The target was an addiction module toxin of the RelE/StbE family, from Gammaproteobacteria incertae sedis.

Target sequence: MAWKIKFSARLKKDFRRIGAQQLLKIKAYLEKVKALDNPRKLGKPLKSRFKGLWRYRVGDYRLVCEIQDQDLIVLVVRVASRKEVYNR

Starting nanobody (VHH), numbered sequentially along the chain: QVQLVESGGGLVQAGGSLRLSCAASGRIDDDYLAGWFRQAPGKEREFVAVVRWGGGSTDYAHSVKGRFTISRDNAKNTVYLQMNSLKPEDTAVYYCAVGLLDVDSPHGLYWGQGTQVTVSS

Modelled complex:
Amino acid sequence: MAWKIKFSARLKKDFRRIGAQQLLKIKAYLEKVKALDNPRKLGKPLKSRFKGLWRYRVGDYRLVCEIQDQDLIVLVVRVASRKEVYNR
Amino acid sequence: QVQLVESGGGLVQAGGSLRLSCAASGRIDDDYLAGWFRQAPGKEREFVAVVRWGGGSTDYAHSVKGRFTISRDNAKNTVYLQMNSLKPEDTAVYYCAVGLLDVDSPHGLYWGQGTQVTVSS
Repeated sequence: MAWKIKFSARLKKDFRRIGAQQLLKIKAYLEKVKALDNPRKLGKPLKSRFKGLWRYRVGDYRLVCEIQDQDLIVLVVRVASRKEVYNR
Repeated sequence: QVQLVESGGGLVQAGGSLRLSCAASGRIDDDYLAGWFRQAPGKEREFVAVVRWGGGSTDYAHSVKGRFTISRDNAKNTVYLQMNSLKPEDTAVYYCAVGLLDVDSPHGLYWGQGTQVTVSS
């Protein structure tokens, strides 16, 4: 079974602030996640107000994802720097 | 579809230079990023350099800044990596990668087969 990566429509705002290096790194990282039997073999669960979401770290950025096991989808819902995540 | 073929790798002494090429079979236009990654034995593949096809802006990994230069030739659909002041720790298989800027694209990256770079001390 093959996992699919999808991006939330709201991410366009977040990606405008991400430079070419980080975008290339994010794409390369998500190909690794897509190739796993279990996308949870990488990353970590989030806690508190983001409980139930999954987090991947790529360089200085974190990808906040919803893993939809029924549809085999990793939905990226937020891309934020470490500083931005903690400031909110 | 884009097929990528790297060339220009080889054996070189520390302090030397190499120029890698990555020829694309398909059209690369302004909506693409092109870059280089490398993978040493037993290590994870790591980012080296990227260029925006449109406008030509570049960025580099800290470990190669000032020594490596990425460029592209629109007419030849080719990405280059000029590697100067090579060090033994630059030894790796170097991979070319090309992908769309647009986050809405479902596709990740097209990859070349890799070319070996070996830097002897």

All structures and binding effects described here came from computation, not from measurement.

## Step 1: D102→E

With D102→E installed in CDR3, the nanobody was predicted to be a better binder than the starting design. The aspartate had only grazed the target's K27, whereas the glutamate engaged it in a backbone hydrogen bond. Nearby, the binder's D104 came to rest against target F7. Since the charge was unchanged, the extra methylene may have let the loop settle more favorably. The variant became the current lead.

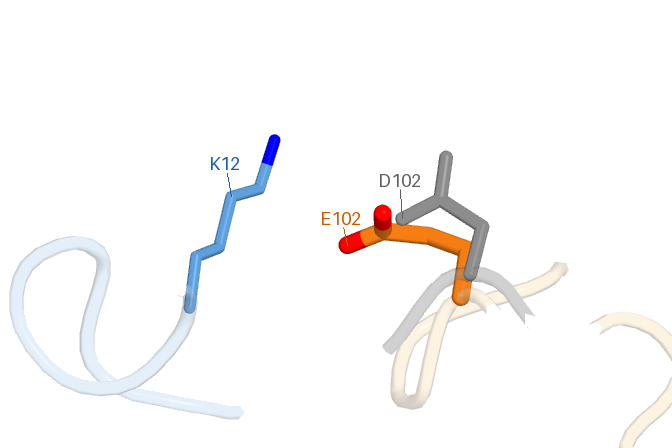
D102→E beside target K12, with the old side chain in gray, the new one in orange and the target in blue. These views use one predicted model apiece and draw its polar contacts as dashes; the discussion ignores those that don't recur across predictions.

## Step 2: L33→E

The L33→E variant, altered in CDR1, lost much of the current lead's predicted affinity. The leucine had lain against the target's A20 and L23, and with glutamate there the binder could not be placed reliably. A carboxylate is costly to remove from water, and these nonpolar neighbors probably offered nothing in return.

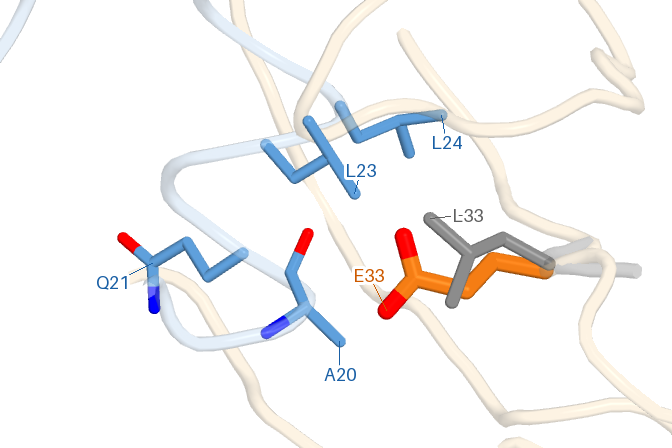
L33→E laid onto the earlier design's pose, with target A20, Q21, L23 and L24.

## Step 3: V103→Y

Compared with the current lead, V103→Y in CDR3 was predicted to reduce affinity sharply. Valine had nestled against the target's F7, F15 and L23. Tyrosine still met the phenylalanines but touched K12 instead of L23, and the binder's D104 lost contact with F7. The phenol ring was probably too large to sit where valine had.

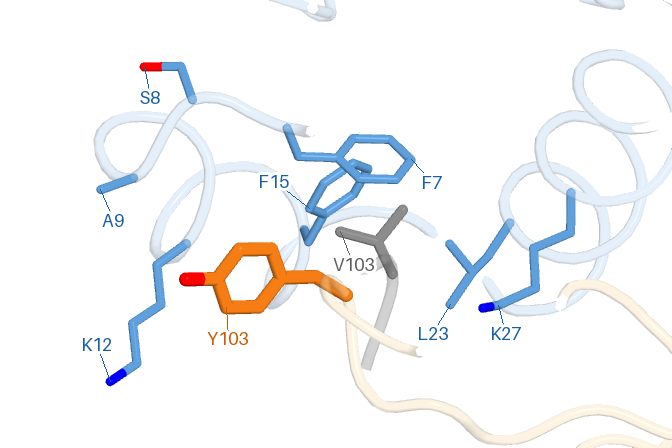
V103→Y among target residues including F7, K12, F15 and L23.

## Step 4: E102→P

The E102→P variant's modelled engagement with the target faded badly. Glutamate had made a backbone hydrogen bond with target K27, while the proline variant yielded no dependable binding arrangement. Proline lacks an amide hydrogen and restricts backbone rotation, either of which could have disturbed this stretch of CDR3.

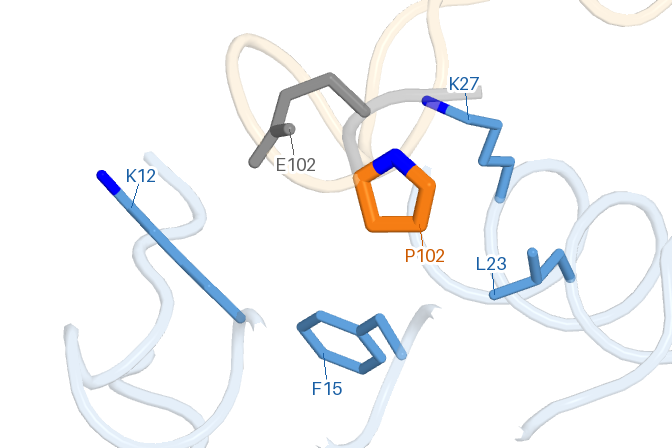
E102→P with target K12, F15, L23 and K27.

## Step 5: G35→I

Under G35→I in CDR1, the computed interface became far weaker. Glycine had just brushed the target's L24, and the isoleucine variant found no well-defined position on the target. That light contact need not have meant spare room: the absence of a side chain may have been what allowed L24 to approach.

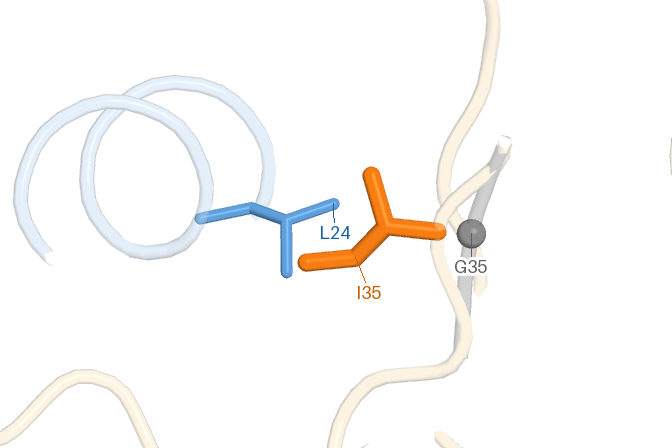
G35→I laid onto the earlier design's pose, beside target L24.

## Step 6: L109→I

In the model, L109→I in CDR3 appeared to leave the nanobody much worse at binding. Leucine had lain along a target helix, touching L24, K27 and A28 and making a backbone hydrogen bond with E31. With isoleucine, the arrangement of the complex became uncertain. These isomers are similarly hydrophobic, so moving the branch closer to the backbone probably spoiled the fit.

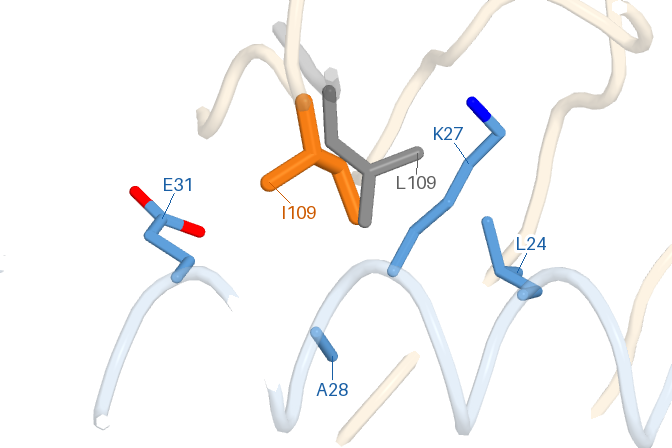
L109→I with target L24, K27, A28 and E31.

## Step 7: V103→I

With V103→I installed, the design was predicted to be a superior binder. Isoleucine touched target F7, F15 and L23, as valine had, and its extra carbon plausibly filled this hydrophobic patch more completely. Elsewhere in CDR3, S105 gained a hydrogen bond to target K27, and L109 added packing against target E31. The substitution joined D102→E in the current lead.

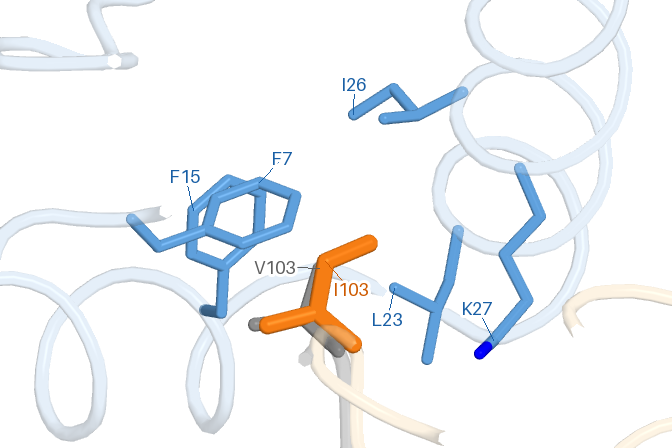
V103→I with target F7, F15, L23, I26 and K27.

## Step 8: L109→F

The L109→F variant suffered a large loss of predicted affinity. Leucine had fitted against the target's L24, K27, A28 and E31, but no trustworthy complex emerged with phenylalanine. As with isoleucine, hydrophobicity was not enough, and a broad, rigid ring presumably could not follow the same contour of the helix.

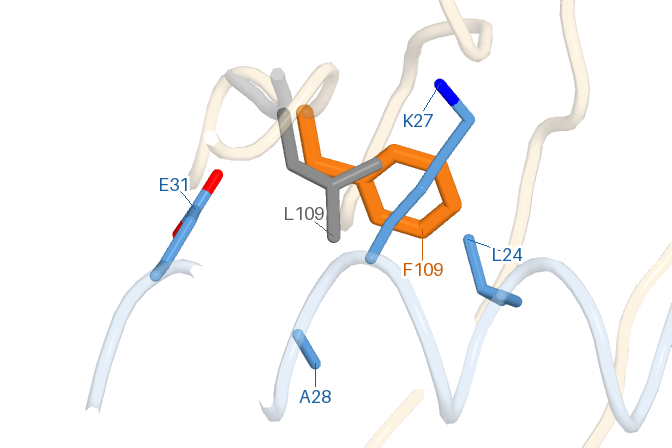
L109→F laid onto the earlier design's pose, with target L24, K27, A28 and E31.

## Step 9: E102→N

Relative to the current lead, E102→N was predicted to reduce affinity. Asparagine preserved the backbone hydrogen bond with target K27, although the binder's S105 lost its own bond to that lysine. The side chain therefore seemed to matter too, and a shorter, neutral amide may have suited this lysine-rich surface less well than glutamate.

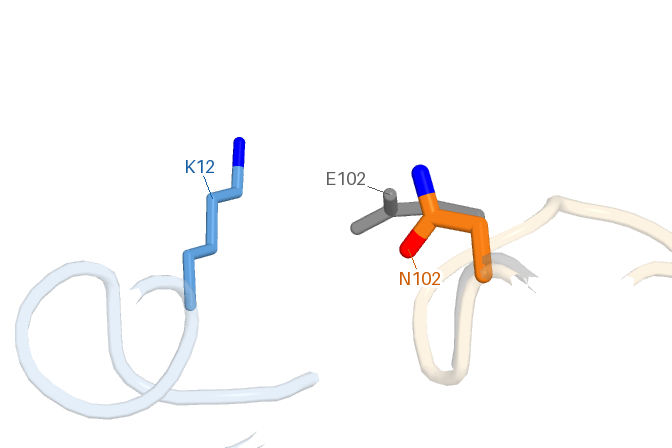
E102→N beside target K12.

## Step 10: S105→W

For the S105→W variant, altered in CDR3, predicted engagement with the target fell steeply. Serine's hydrogen bond to target K27 gave way to packing of the indole against target E31, and the binder's D104 parted from target F7. The new contact apparently could not repay the cost of fitting so bulky a residue into the loop.

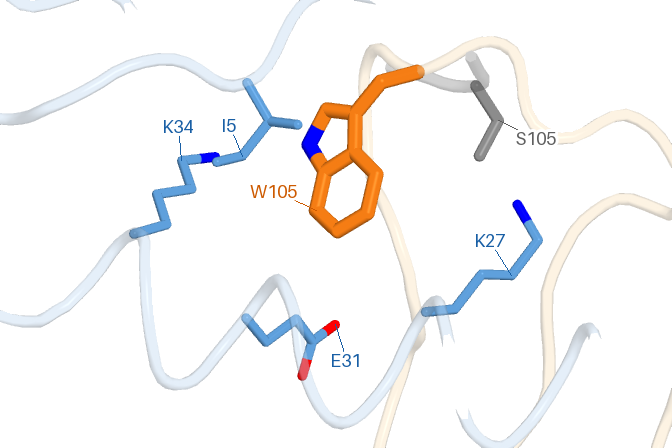
S105→W with target I5, K27, E31 and K34.

## Step 11: L100→H

Under L100→H in CDR3, the modelled interface became stronger. Leucine and histidine each made a backbone hydrogen bond with target K27, so the contacts at this position did not explain the gain. The substitution was carried into the current lead alongside D102→E and V103→I.

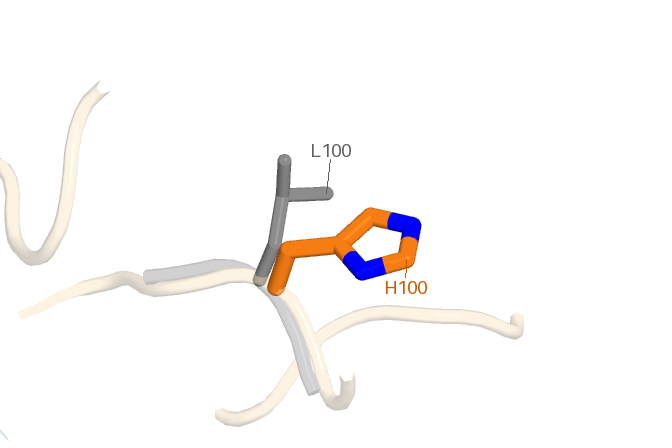
L100→H, with no target residue close enough to be drawn.

## Step 12: I103→V

In the model, the reversion I103→V appeared to leave the nanobody worse at binding. Valine still reached the target's F7, F15 and L23, so the difference probably lay in how snugly it met them. The preference for isoleucine seen in step 7 thus held with histidine at binder position 100.

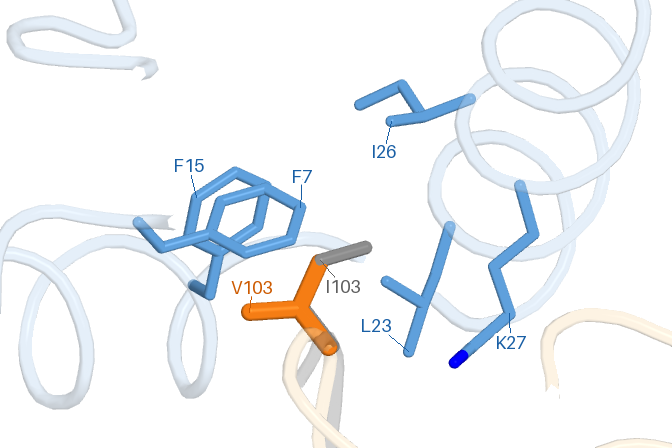
I103→V with target F7, F15, L23, I26 and K27.

## Step 13: E102→Y

With E102→Y installed, the design was predicted to be an inferior binder. In the current lead, glutamate now formed a salt bridge with target R16 as well as the backbone hydrogen bond with K27. Tyrosine retained the hydrogen bond but had no charge to pair with the arginine. Together with the aspartate and asparagine results, this suggested that the position benefited from both negative charge and reach.

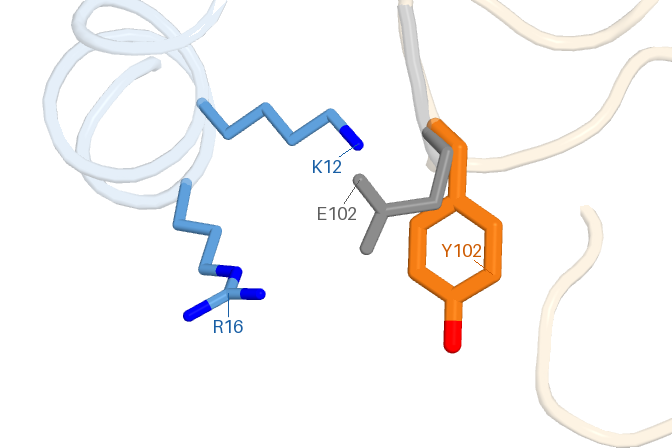
E102→Y with target K12 and R16.

## Step 14: L109→H

The L109→H variant lost a great deal of computed affinity. Leucine had covered the target's L24, K27, A28 and E31, whereas histidine left the binder's placement unresolved. Although lysine and glutamate end in charges, their hydrocarbon stems can extend a nonpolar surface. A flat, polar imidazole was probably a poor match for it in both shape and chemistry.

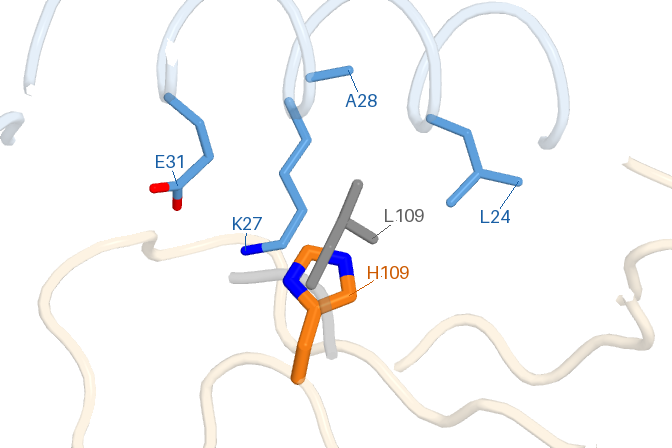
L109→H with target L24, K27, A28 and E31.

## Step 15: I103→Q

Compared with the current lead, I103→Q was predicted to reduce affinity greatly. Packing against target F7, F15 and L23 disappeared, and glutamine made only a backbone hydrogen bond with K27. The binder's E102 lost its own bond with K27 and leaned on target K12, while D104 lost its salt bridge to that lysine.

New contacts arose, with binder L33 touching target L24 and binder R52 hydrogen bonding to the backbone of target I18, but they did not compensate. So broad a rearrangement suggested that the hydrophobic side chain had anchored CDR3.

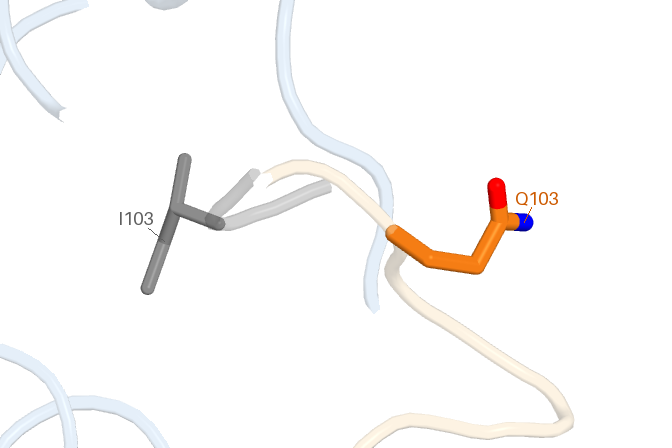
I103→Q, with the old binder laid onto the new pose and no target residue close enough to be drawn.

## Step 16: L109→R

The L109→R variant's expected engagement with the target dropped severely. Leucine's contacts with target L24, K27, A28 and E31 gave way to no credible binding mode. Arginine could in principle have paired with E31, but its long, charged side chain probably fitted poorly beside the nonpolar L24 and A28 and the like-charged K27.

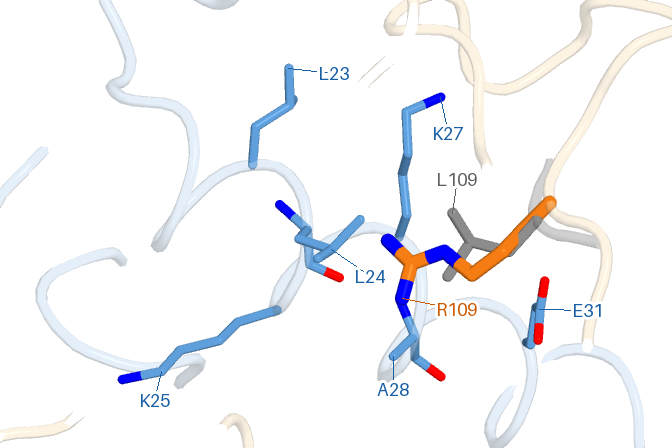
L109→R laid onto the earlier design's pose, with target residues including L24, K27, A28 and E31.

## Step 17: I103→Y

Under I103→Y, the predicted interface became much weaker. As in step 3, tyrosine kept contact with target F7 and F15 but exchanged L23 for K12. It added a backbone hydrogen bond with target K27, while the binder's E102 lost its salt bridge to target R16. The ring again seemed unable to occupy the patch without unsettling its neighbors in the loop.

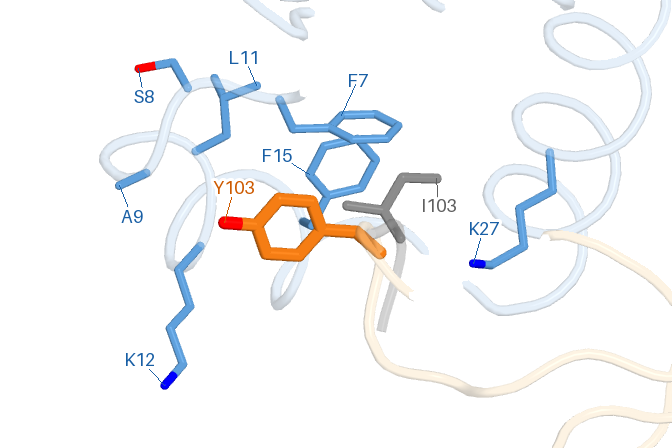
I103→Y among target residues including F7, K12, F15 and K27.

## What the predictions favored

The best design carried D102→E, V103→I and L100→H, all in CDR3, and was predicted to bind far better than the starting nanobody, in a confidently modelled complex.

Final sequence: QVQLVESGGGLVQAGGSLRLSCAASGRIDDDYLAGWFRQAPGKEREFVAVVRWGGGSTDYAHSVKGRFTISRDNAKNTVYLQMNSLKPEDTAVYYCAVGHLEIDSPHGLYWGQGTQVTVSS

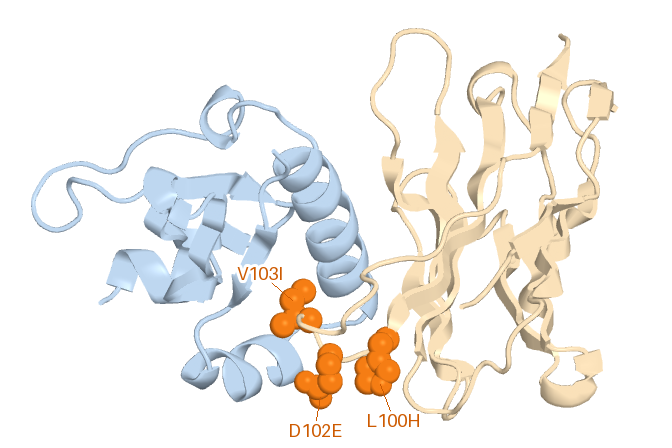
The whole final complex, with the target in pale blue, the binder in pale orange and the substituted side chains H100, E102 and I103 as orange spheres.

Above all, the predictions favored closely fitting aliphatic side chains on the binder: isoleucine at 103 against target F7, F15 and L23, leucine at 109 along the target helix from L24 to E31, and leucine at 33 against A20 and L23. The binder's F37, F47, V50 and W111 extended the packing along that helix, and D59 and Y60 hydrogen bonded with target Q21, although none of these was varied.

Around this core, the modelled interface paired acidic binder residues with basic target residues, E102 with R16 and D104 with K12. Binder positions 100 and 102 made backbone hydrogen bonds with target K27, and histidine was preferred to leucine at 100 for reasons that remained unclear.

The substitutions to avoid, by these predictions, were charged or polar side chains at the hydrophobic anchors, aromatic rings at 103 or 109, proline at 102, and bulk in place of G35 or S105. Shape appeared to matter as well as chemistry, since even isoleucine could not stand in for leucine at 109.